# Shaping a minibinder against a MarR family regulator

The starting design was a 75-residue minibinder that set three strands, their neighboring loops and part of a helix against its target, a MarR family winged helix-turn-helix transcriptional regulator from Oscillibacter.

Target sequence: MDNYALFQDYLQLDHQIDEFYHTLAQRVGLSDSALWVLWSLMELGEGCTQTDICRQFFLTKQTVHSSVRKLERDGLLALRPREGREVSLSLTGRGRELVRRSVLPVMEAERTAARGLTEEEWRTIIGLSRKWLSLFREAAASIPRSPKG

Starting binder: MKTFEDIVEEVRERFKDIKVKPGATLELFESNDGALYFEYNGEAHILFADDDDFDEITAESVIKYIKEVIEVLER

This is the structural model for those sequences.
Amino acid sequence: MDNYALFQDYLQLDHQIDEFYHTLAQRVGLSDSALWVLWSLMELGEGCTQTDICRQFFLTKQTVHSSVRKLERDGLLALRPREGREVSLSLTGRGRELVRRSVLPVMEAERTAARGLTEEEWRTIIGLSRKWLSLFREAAASIPRSPKG
Amino acid sequence: MKTFEDIVEEVRERFKDIKVKPGATLELFESNDGALYFEYNGEAHILFADDDDFDEITAESVIKYIKEVIEVLER
Repeated sequence: MDNYALFQDYLQLDHQIDEFYHTLAQRVGLSDSALWVLWSLMELGEGCTQTDICRQFFLTKQTVHSSVRKLERDGLLALRPREGREVSLSLTGRGRELVRRSVLPVMEAERTAARGLTEEEWRTIIGLSRKWLSLFREAAASIPRSPKG
Repeated sequence: MKTFEDIVEEVRERFKDIKVKPGATLELFESNDGALYFEYNGEAHILFADDDDFDEITAESVIKYIKEVIEVLER
């Protein structure tokens, strides 16, 4: 039995899931980055910072800066200075209406789909995913750092 | 070959001359997330970040943008 072929099937499924999120972003009229930034804002709550989004949701600093800048310029986000040179994010009225029509339906569809699995099924998926990640980290431990930095 | 800090300093020098309506507040600041903003009447507006491509950013273009935003906000 060639378990590497099964792993390749798993990777193809993972790519199909990513493509499906991309399809949903297009369906609701958003770029991928706008979808994820707004999604992150909805999960963290209005008033969070760009650093919070990067840290919590593993989005790159450049992705978050570019998306927030575009959303602010489009009149969808308002930015407010806070103590300690922090900047907080909130939705404008236009931004709330956009999120209601776009991001919230996608989030609800994901939530509905997730309810279709049992607790045991979720625990199995999580346990196997953690095992895979641990094995990969262990196998990669001997890869040398690039001399570039 | 300008750095983030070089452009920020050039913007600060020119920013001093920007006029706003009586009673409005106007400030330029760098944030902990590594970007330059201006604040007009308590609302912040992002200008550029320390991970941007500085070959395409000039203090002149930044000041032009600030003035355009203020013009819209004061309309």

Every structure and binding effect described here was predicted by computation, not measured.

The binder's third strand ran beside a target strand, with A44 making a backbone hydrogen bond to target L79. Binder F29 and Y37 covered a nonpolar patch formed by target L79, P81 and V87. Over the target's helices the chemistry was more polar: binder D50 and D52 formed salt bridges with target K61 and R69, while binder H45 and Y65 hydrogen-bonded to target E72 and R73.

## Mutant 1: D52Q

The D52Q swap compromised predicted affinity for the target. In a binder loop, D52 had formed a salt bridge with target R69. Glutamine still hydrogen-bonded to that arginine but carried no charge, so the charge pairing itself probably mattered. The starting design stayed in place.

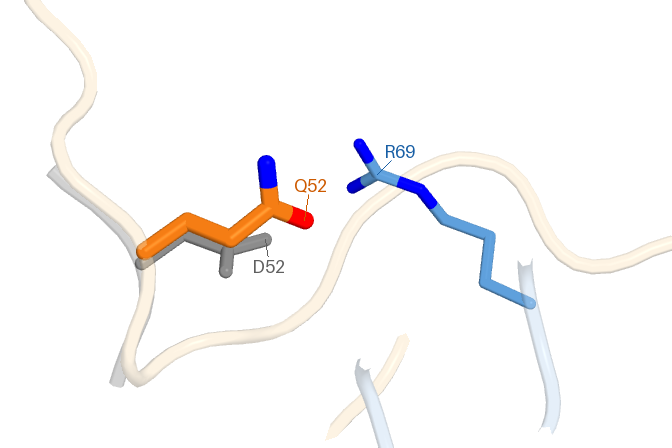
The D52Q swap beside target R69, with the old side chain gray, the new one orange and the target blue. Throughout, dashed lines are the polar contacts of just the one model drawn; the description keeps to bonds found in a majority of the models.

## Mutant 2: N32H/G42I

With N32H/G42I installed, the design was predicted to be a far inferior binder. Histidine kept the binder loop's hydrogen bonds to the backbone of target G84 and R85, and position 42 still only grazed the target. Nearby, binder D33 lost its bonds to target Q50 and H65 and gained one to K61. Neither swap could be blamed separately, and both were dropped.

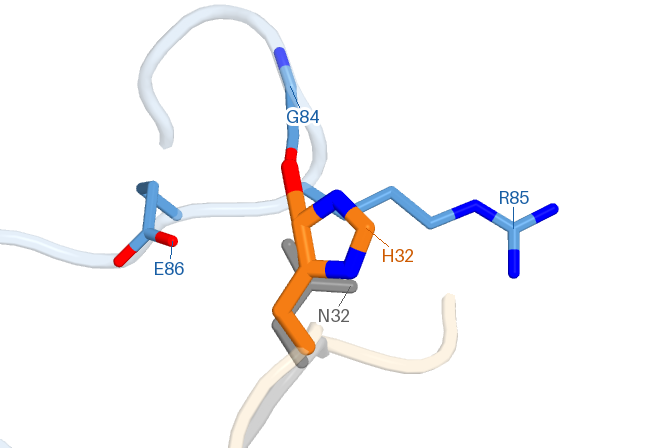
N32H with target G84, R85 and E86.

## Mutant 3: H45N/I46H

Modelling H45N/I46H suggested much poorer binding. On the binder's third strand, H45 had bonded to target E72 while I46 rested against target R69. A shorter side chain at 45 and a polar ring at 46 might have disturbed either contact, but the mutant could not be placed reliably on the target.

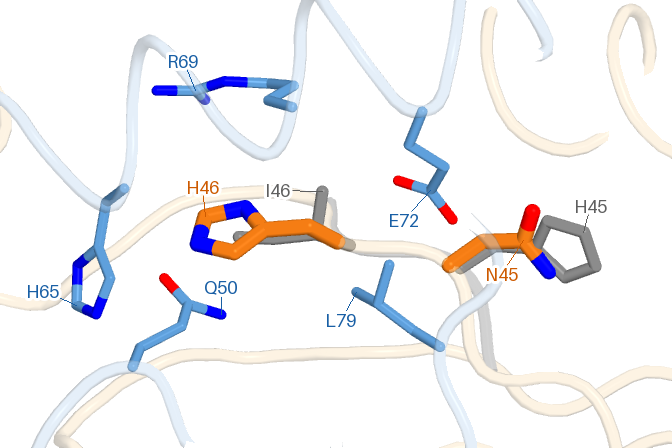
H45N/I46H among target Q50, H65, R69, E72 and L79.

## Mutant 4: Y65N

For Y65N, the computed effect on binding was unfavorable. From the binder's second helix, tyrosine had both lain against target R73 and hydrogen-bonded to it. Asparagine hardly reached that arginine, suggesting that a polar group was of little use without the ring's length and surface.

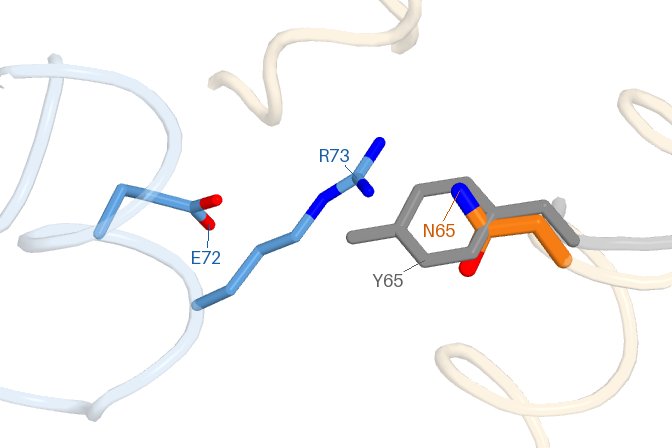
Y65N near target E72 and R73.

## Mutant 5: D51S

In the presence of D51S, predicted binding appeared enhanced. Serine gave up this loop position's hydrogen bond to the backbone of target Q62 but stayed against that residue. Binder I46 and D52 picked up contacts with target H65, while binder D33 traded its bonds to target Q50 and H65 for one to K61. A small, neutral residue may have let this very acidic loop settle more comfortably. This became the best design so far.

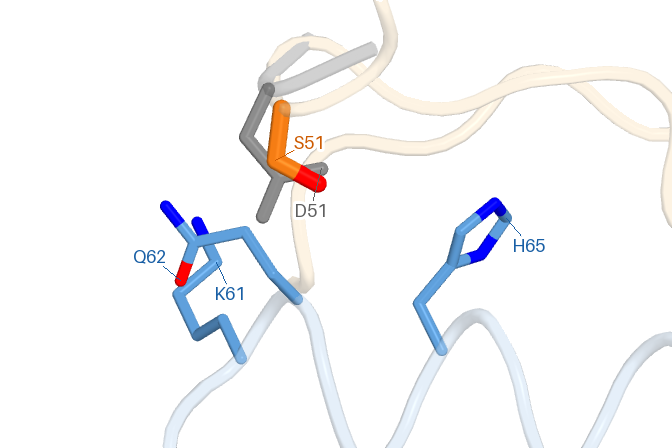
D51S with target K61, Q62 and H65.

## Mutant 6: G42F

Per the model, G42F probably impaired recognition of the target, and by a wide margin. Like glycine, phenylalanine only brushed target R80 and P81, and the hydrogen bonds that shifted elsewhere hardly explained the drop. Glycine can adopt backbone angles that strain other residues, and this binder loop may have needed that freedom.

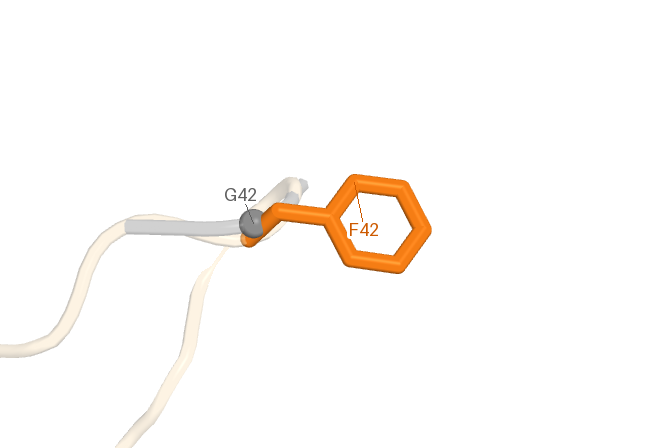
G42F, with no target residue near enough to be drawn.

## Mutant 7: E43I/I46M

The E43I/I46M pair boosted predicted affinity. On the binder's third strand, E43 had scarcely met the target, whereas isoleucine leaned on target R80. Methionine kept position 46 against target H65 and R69 and reached V68 too, and the backbones of binder M46 and L47 gained hydrogen bonds to target R73. Fuller nonpolar packing along the strand was a plausible cause, though neither swap was tested alone. Both were carried forward with D51S.

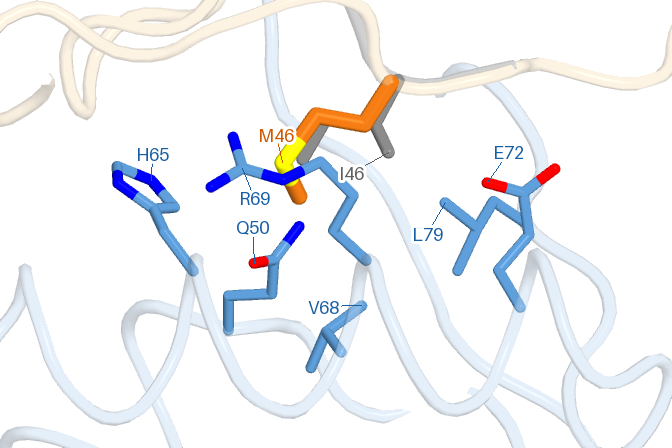
I46M among target Q50, H65, V68, R69, E72 and L79.

## Mutant 8: A44V

With A44V installed, the design was expected to bind less well than the best design so far. Valine preserved the strand's backbone bond to target L79 and added contact with R80, but binder F29 and E39 both came away from target P81. The branched side chain may have wedged its neighbors off that patch, and alanine stayed.

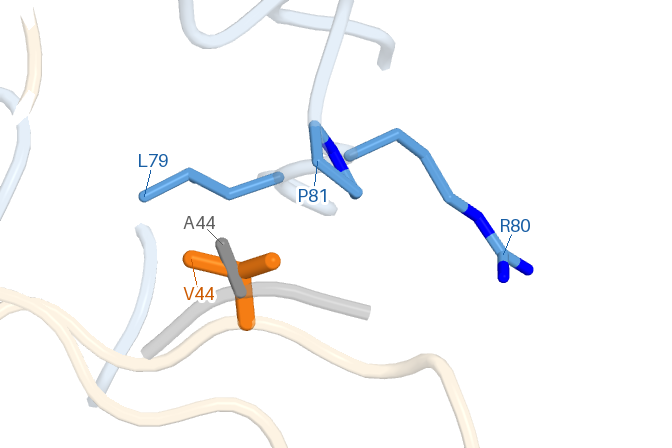
A44V against target L79, R80 and P81.

## Mutant 9: S51L

The calculation for S51L suggested poorer binding. Leucine lay against target Q62 just as serine had, so the contacts offered no explanation. Possibly a larger, greasy side chain was a poor match for this polar binder loop.

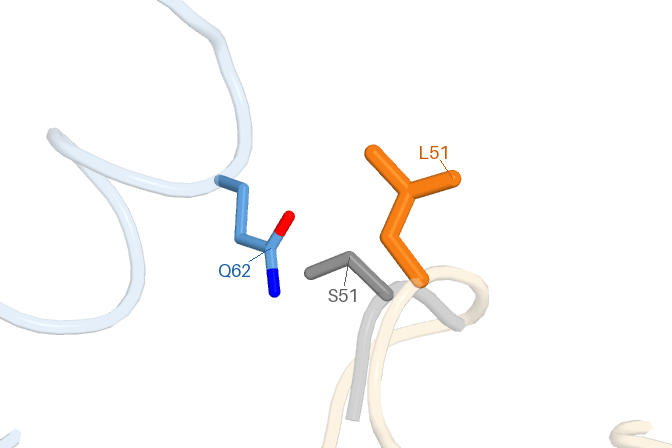
S51L next to target Q62.

## Mutant 10: S31A

The predicted effect of S31A on binding was favorable. This position on the binder's first strand only skimmed target R85 and V87, before and after. Elsewhere, binder D33 regained its hydrogen bond to target Q50 and binder S51 gained one to target H65, although some packing on target H65 and P81 was lost. The benefit therefore seemed indirect, perhaps a small change in how the binder sat. S31A joined the best design so far.

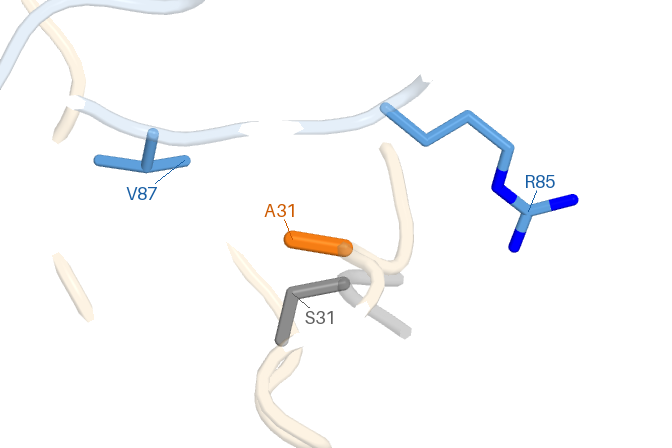
S31A near target R85 and V87.

## Mutant 11: M46Y

With M46Y present, modelled binding appeared sharply diminished. Tyrosine hydrogen-bonded to target H65 and stayed against R69, but this strand position lost its contact with target V68 and its backbone bond to R73. A rigid ring probably could not follow the helix surface as flexible methionine had.

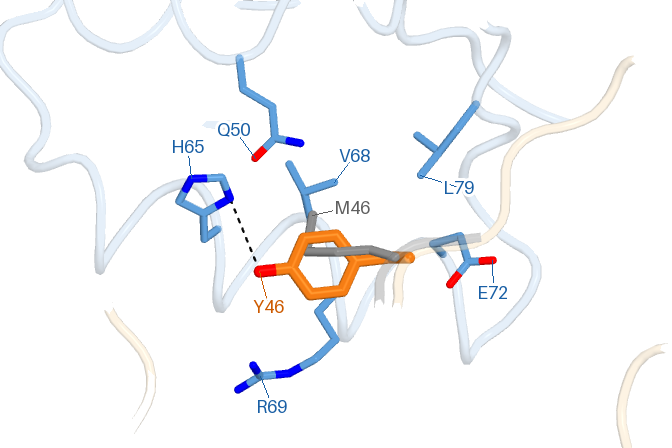
M46Y surrounded by target Q50, H65, V68, R69, E72 and L79.

## Mutant 12: G42E/S51Y

According to the model, G42E/S51Y probably weakened recognition severely. Glutamate remained at the fringe of the interface, while tyrosine spread across target K61, Q62 and H65. Despite that added contact, binder M46 and L47 lost their backbone bonds to target R73. Either loop swap could have been responsible, since larger residues had already fared badly at both positions.

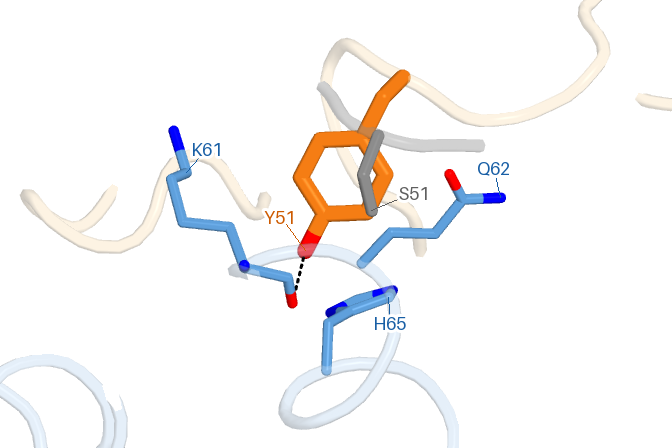
S51Y with target K61, Q62 and H65.

## Mutant 13: G34R

The G34R swap greatly compromised predicted affinity. G34, on the binder's second strand, had sat just within reach of target K61 and H65. No dependable arrangement of the mutant complex emerged, but a long, positive side chain there might have crowded the interface or repelled the lysine.

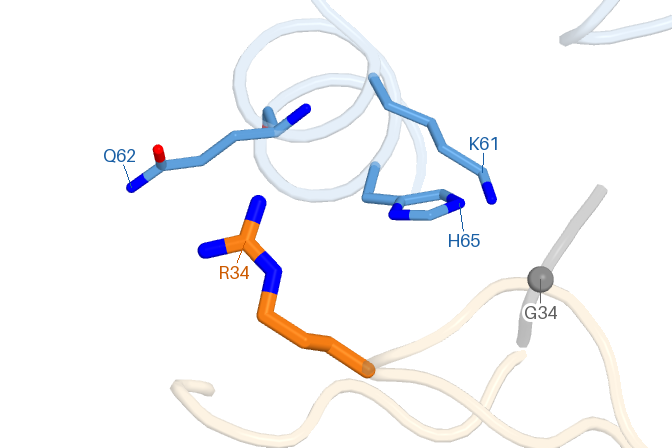
G34R laid onto the earlier design's pose, with target K61, Q62 and H65.

## Mutant 14: E39Y

Once E39Y was installed, the design came out as an inferior binder in the prediction. Tyrosine, on the second strand, rested on target P81 as glutamate had. Binder F29 gained contact with target R85, and binder D33 lost its packing against target Q50. These shifts gave no clear reason for the result.

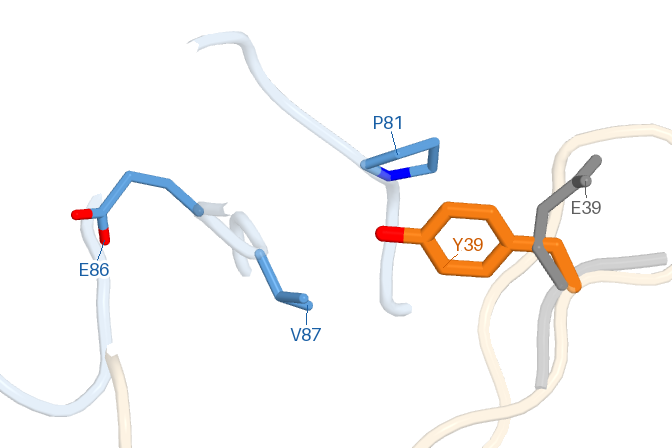
E39Y near target P81, E86 and V87.

## Mutant 15: Y37Q/A49G

Modelling Y37Q/A49G pointed to far poorer binding. Binder Y37 had hydrogen-bonded to target Q50 while covering L79 and V87, and binder A49 had touched target H65. The mutant's placement was too uncertain to read contacts from. Losing the ring could have uncovered the nonpolar patch, and glycine could have loosened the third strand, but the effects were not separated.

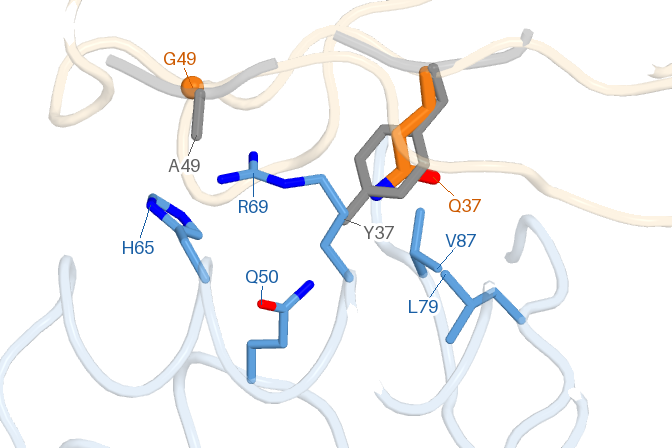
Y37Q/A49G laid onto the earlier design's pose, with target Q50, H65, R69, L79 and V87.

## Mutant 16: F48L

For F48L, the computed effect on binding was essentially null. Both side chains on this third-strand site made only glancing contact with target R69, which may explain the tolerance, although binder L47 lost its backbone bond to target R73. The swap was not kept.

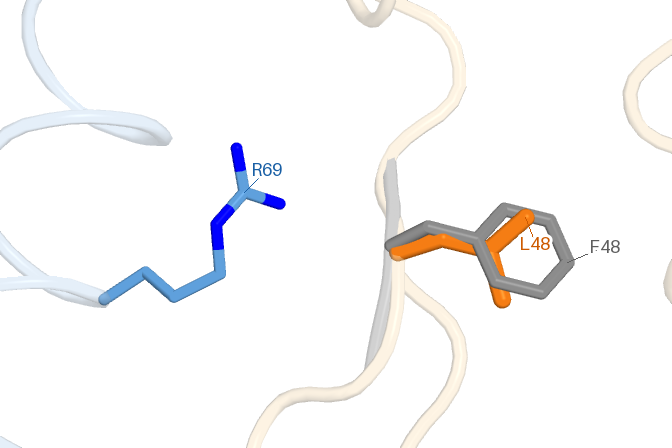
F48L beside target R69.

## The final design and what the target wants

The best design overall carried S31A/E43I/I46M/D51S. It was predicted to bind far better than the start, with a confidently modelled interface.

Final binder: MKTFEDIVEEVRERFKDIKVKPGATLELFEANDGALYFEYNGIAHMLFADSDDFDEITAESVIKYIKEVIEVLER

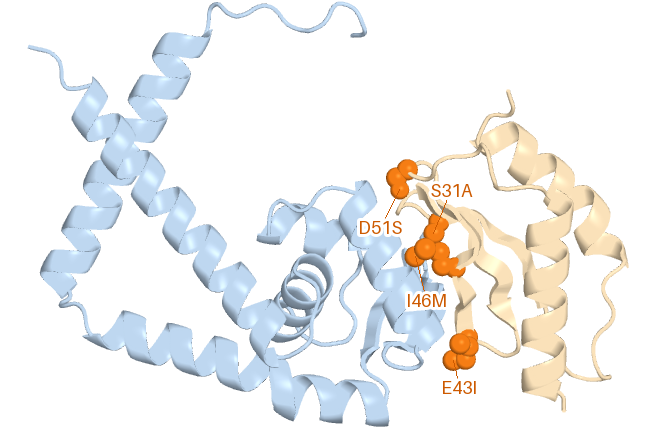
The whole final complex, target pale blue and binder pale orange, with the side chains of S31A/E43I/I46M/D51S as orange spheres.

Along the target's strands, the predictions favored close nonpolar packing. Binder F29 and Y37 covered the patch of target L79, P81 and V87, small A44 paired with the backbone of target L79, and binder N32 held the target's adjoining loop. Isoleucine at binder position 43 and methionine at 46 were favored as a pair, reaching target R80 and V68, and alanine was preferred to serine at binder position 31.

Along the target's helices, the favored design offered charge and reach: acidic D50 and D52 for target K61 and R69, and D33, H45 and Y65 for hydrogen bonds to target Q50, E72 and R73. Small, neutral serine did best of the residues tried at binder position 51.

The predictions argued against replacing binder G34 or G42, adding bulk at 44 or 51, putting tyrosine at 39 or 46, neutralizing D52 or shortening Y65. The paired swaps that removed binder H45 and Y37 also did badly. In these models, a larger side chain that touched more of the target often cost its neighbors their own contacts.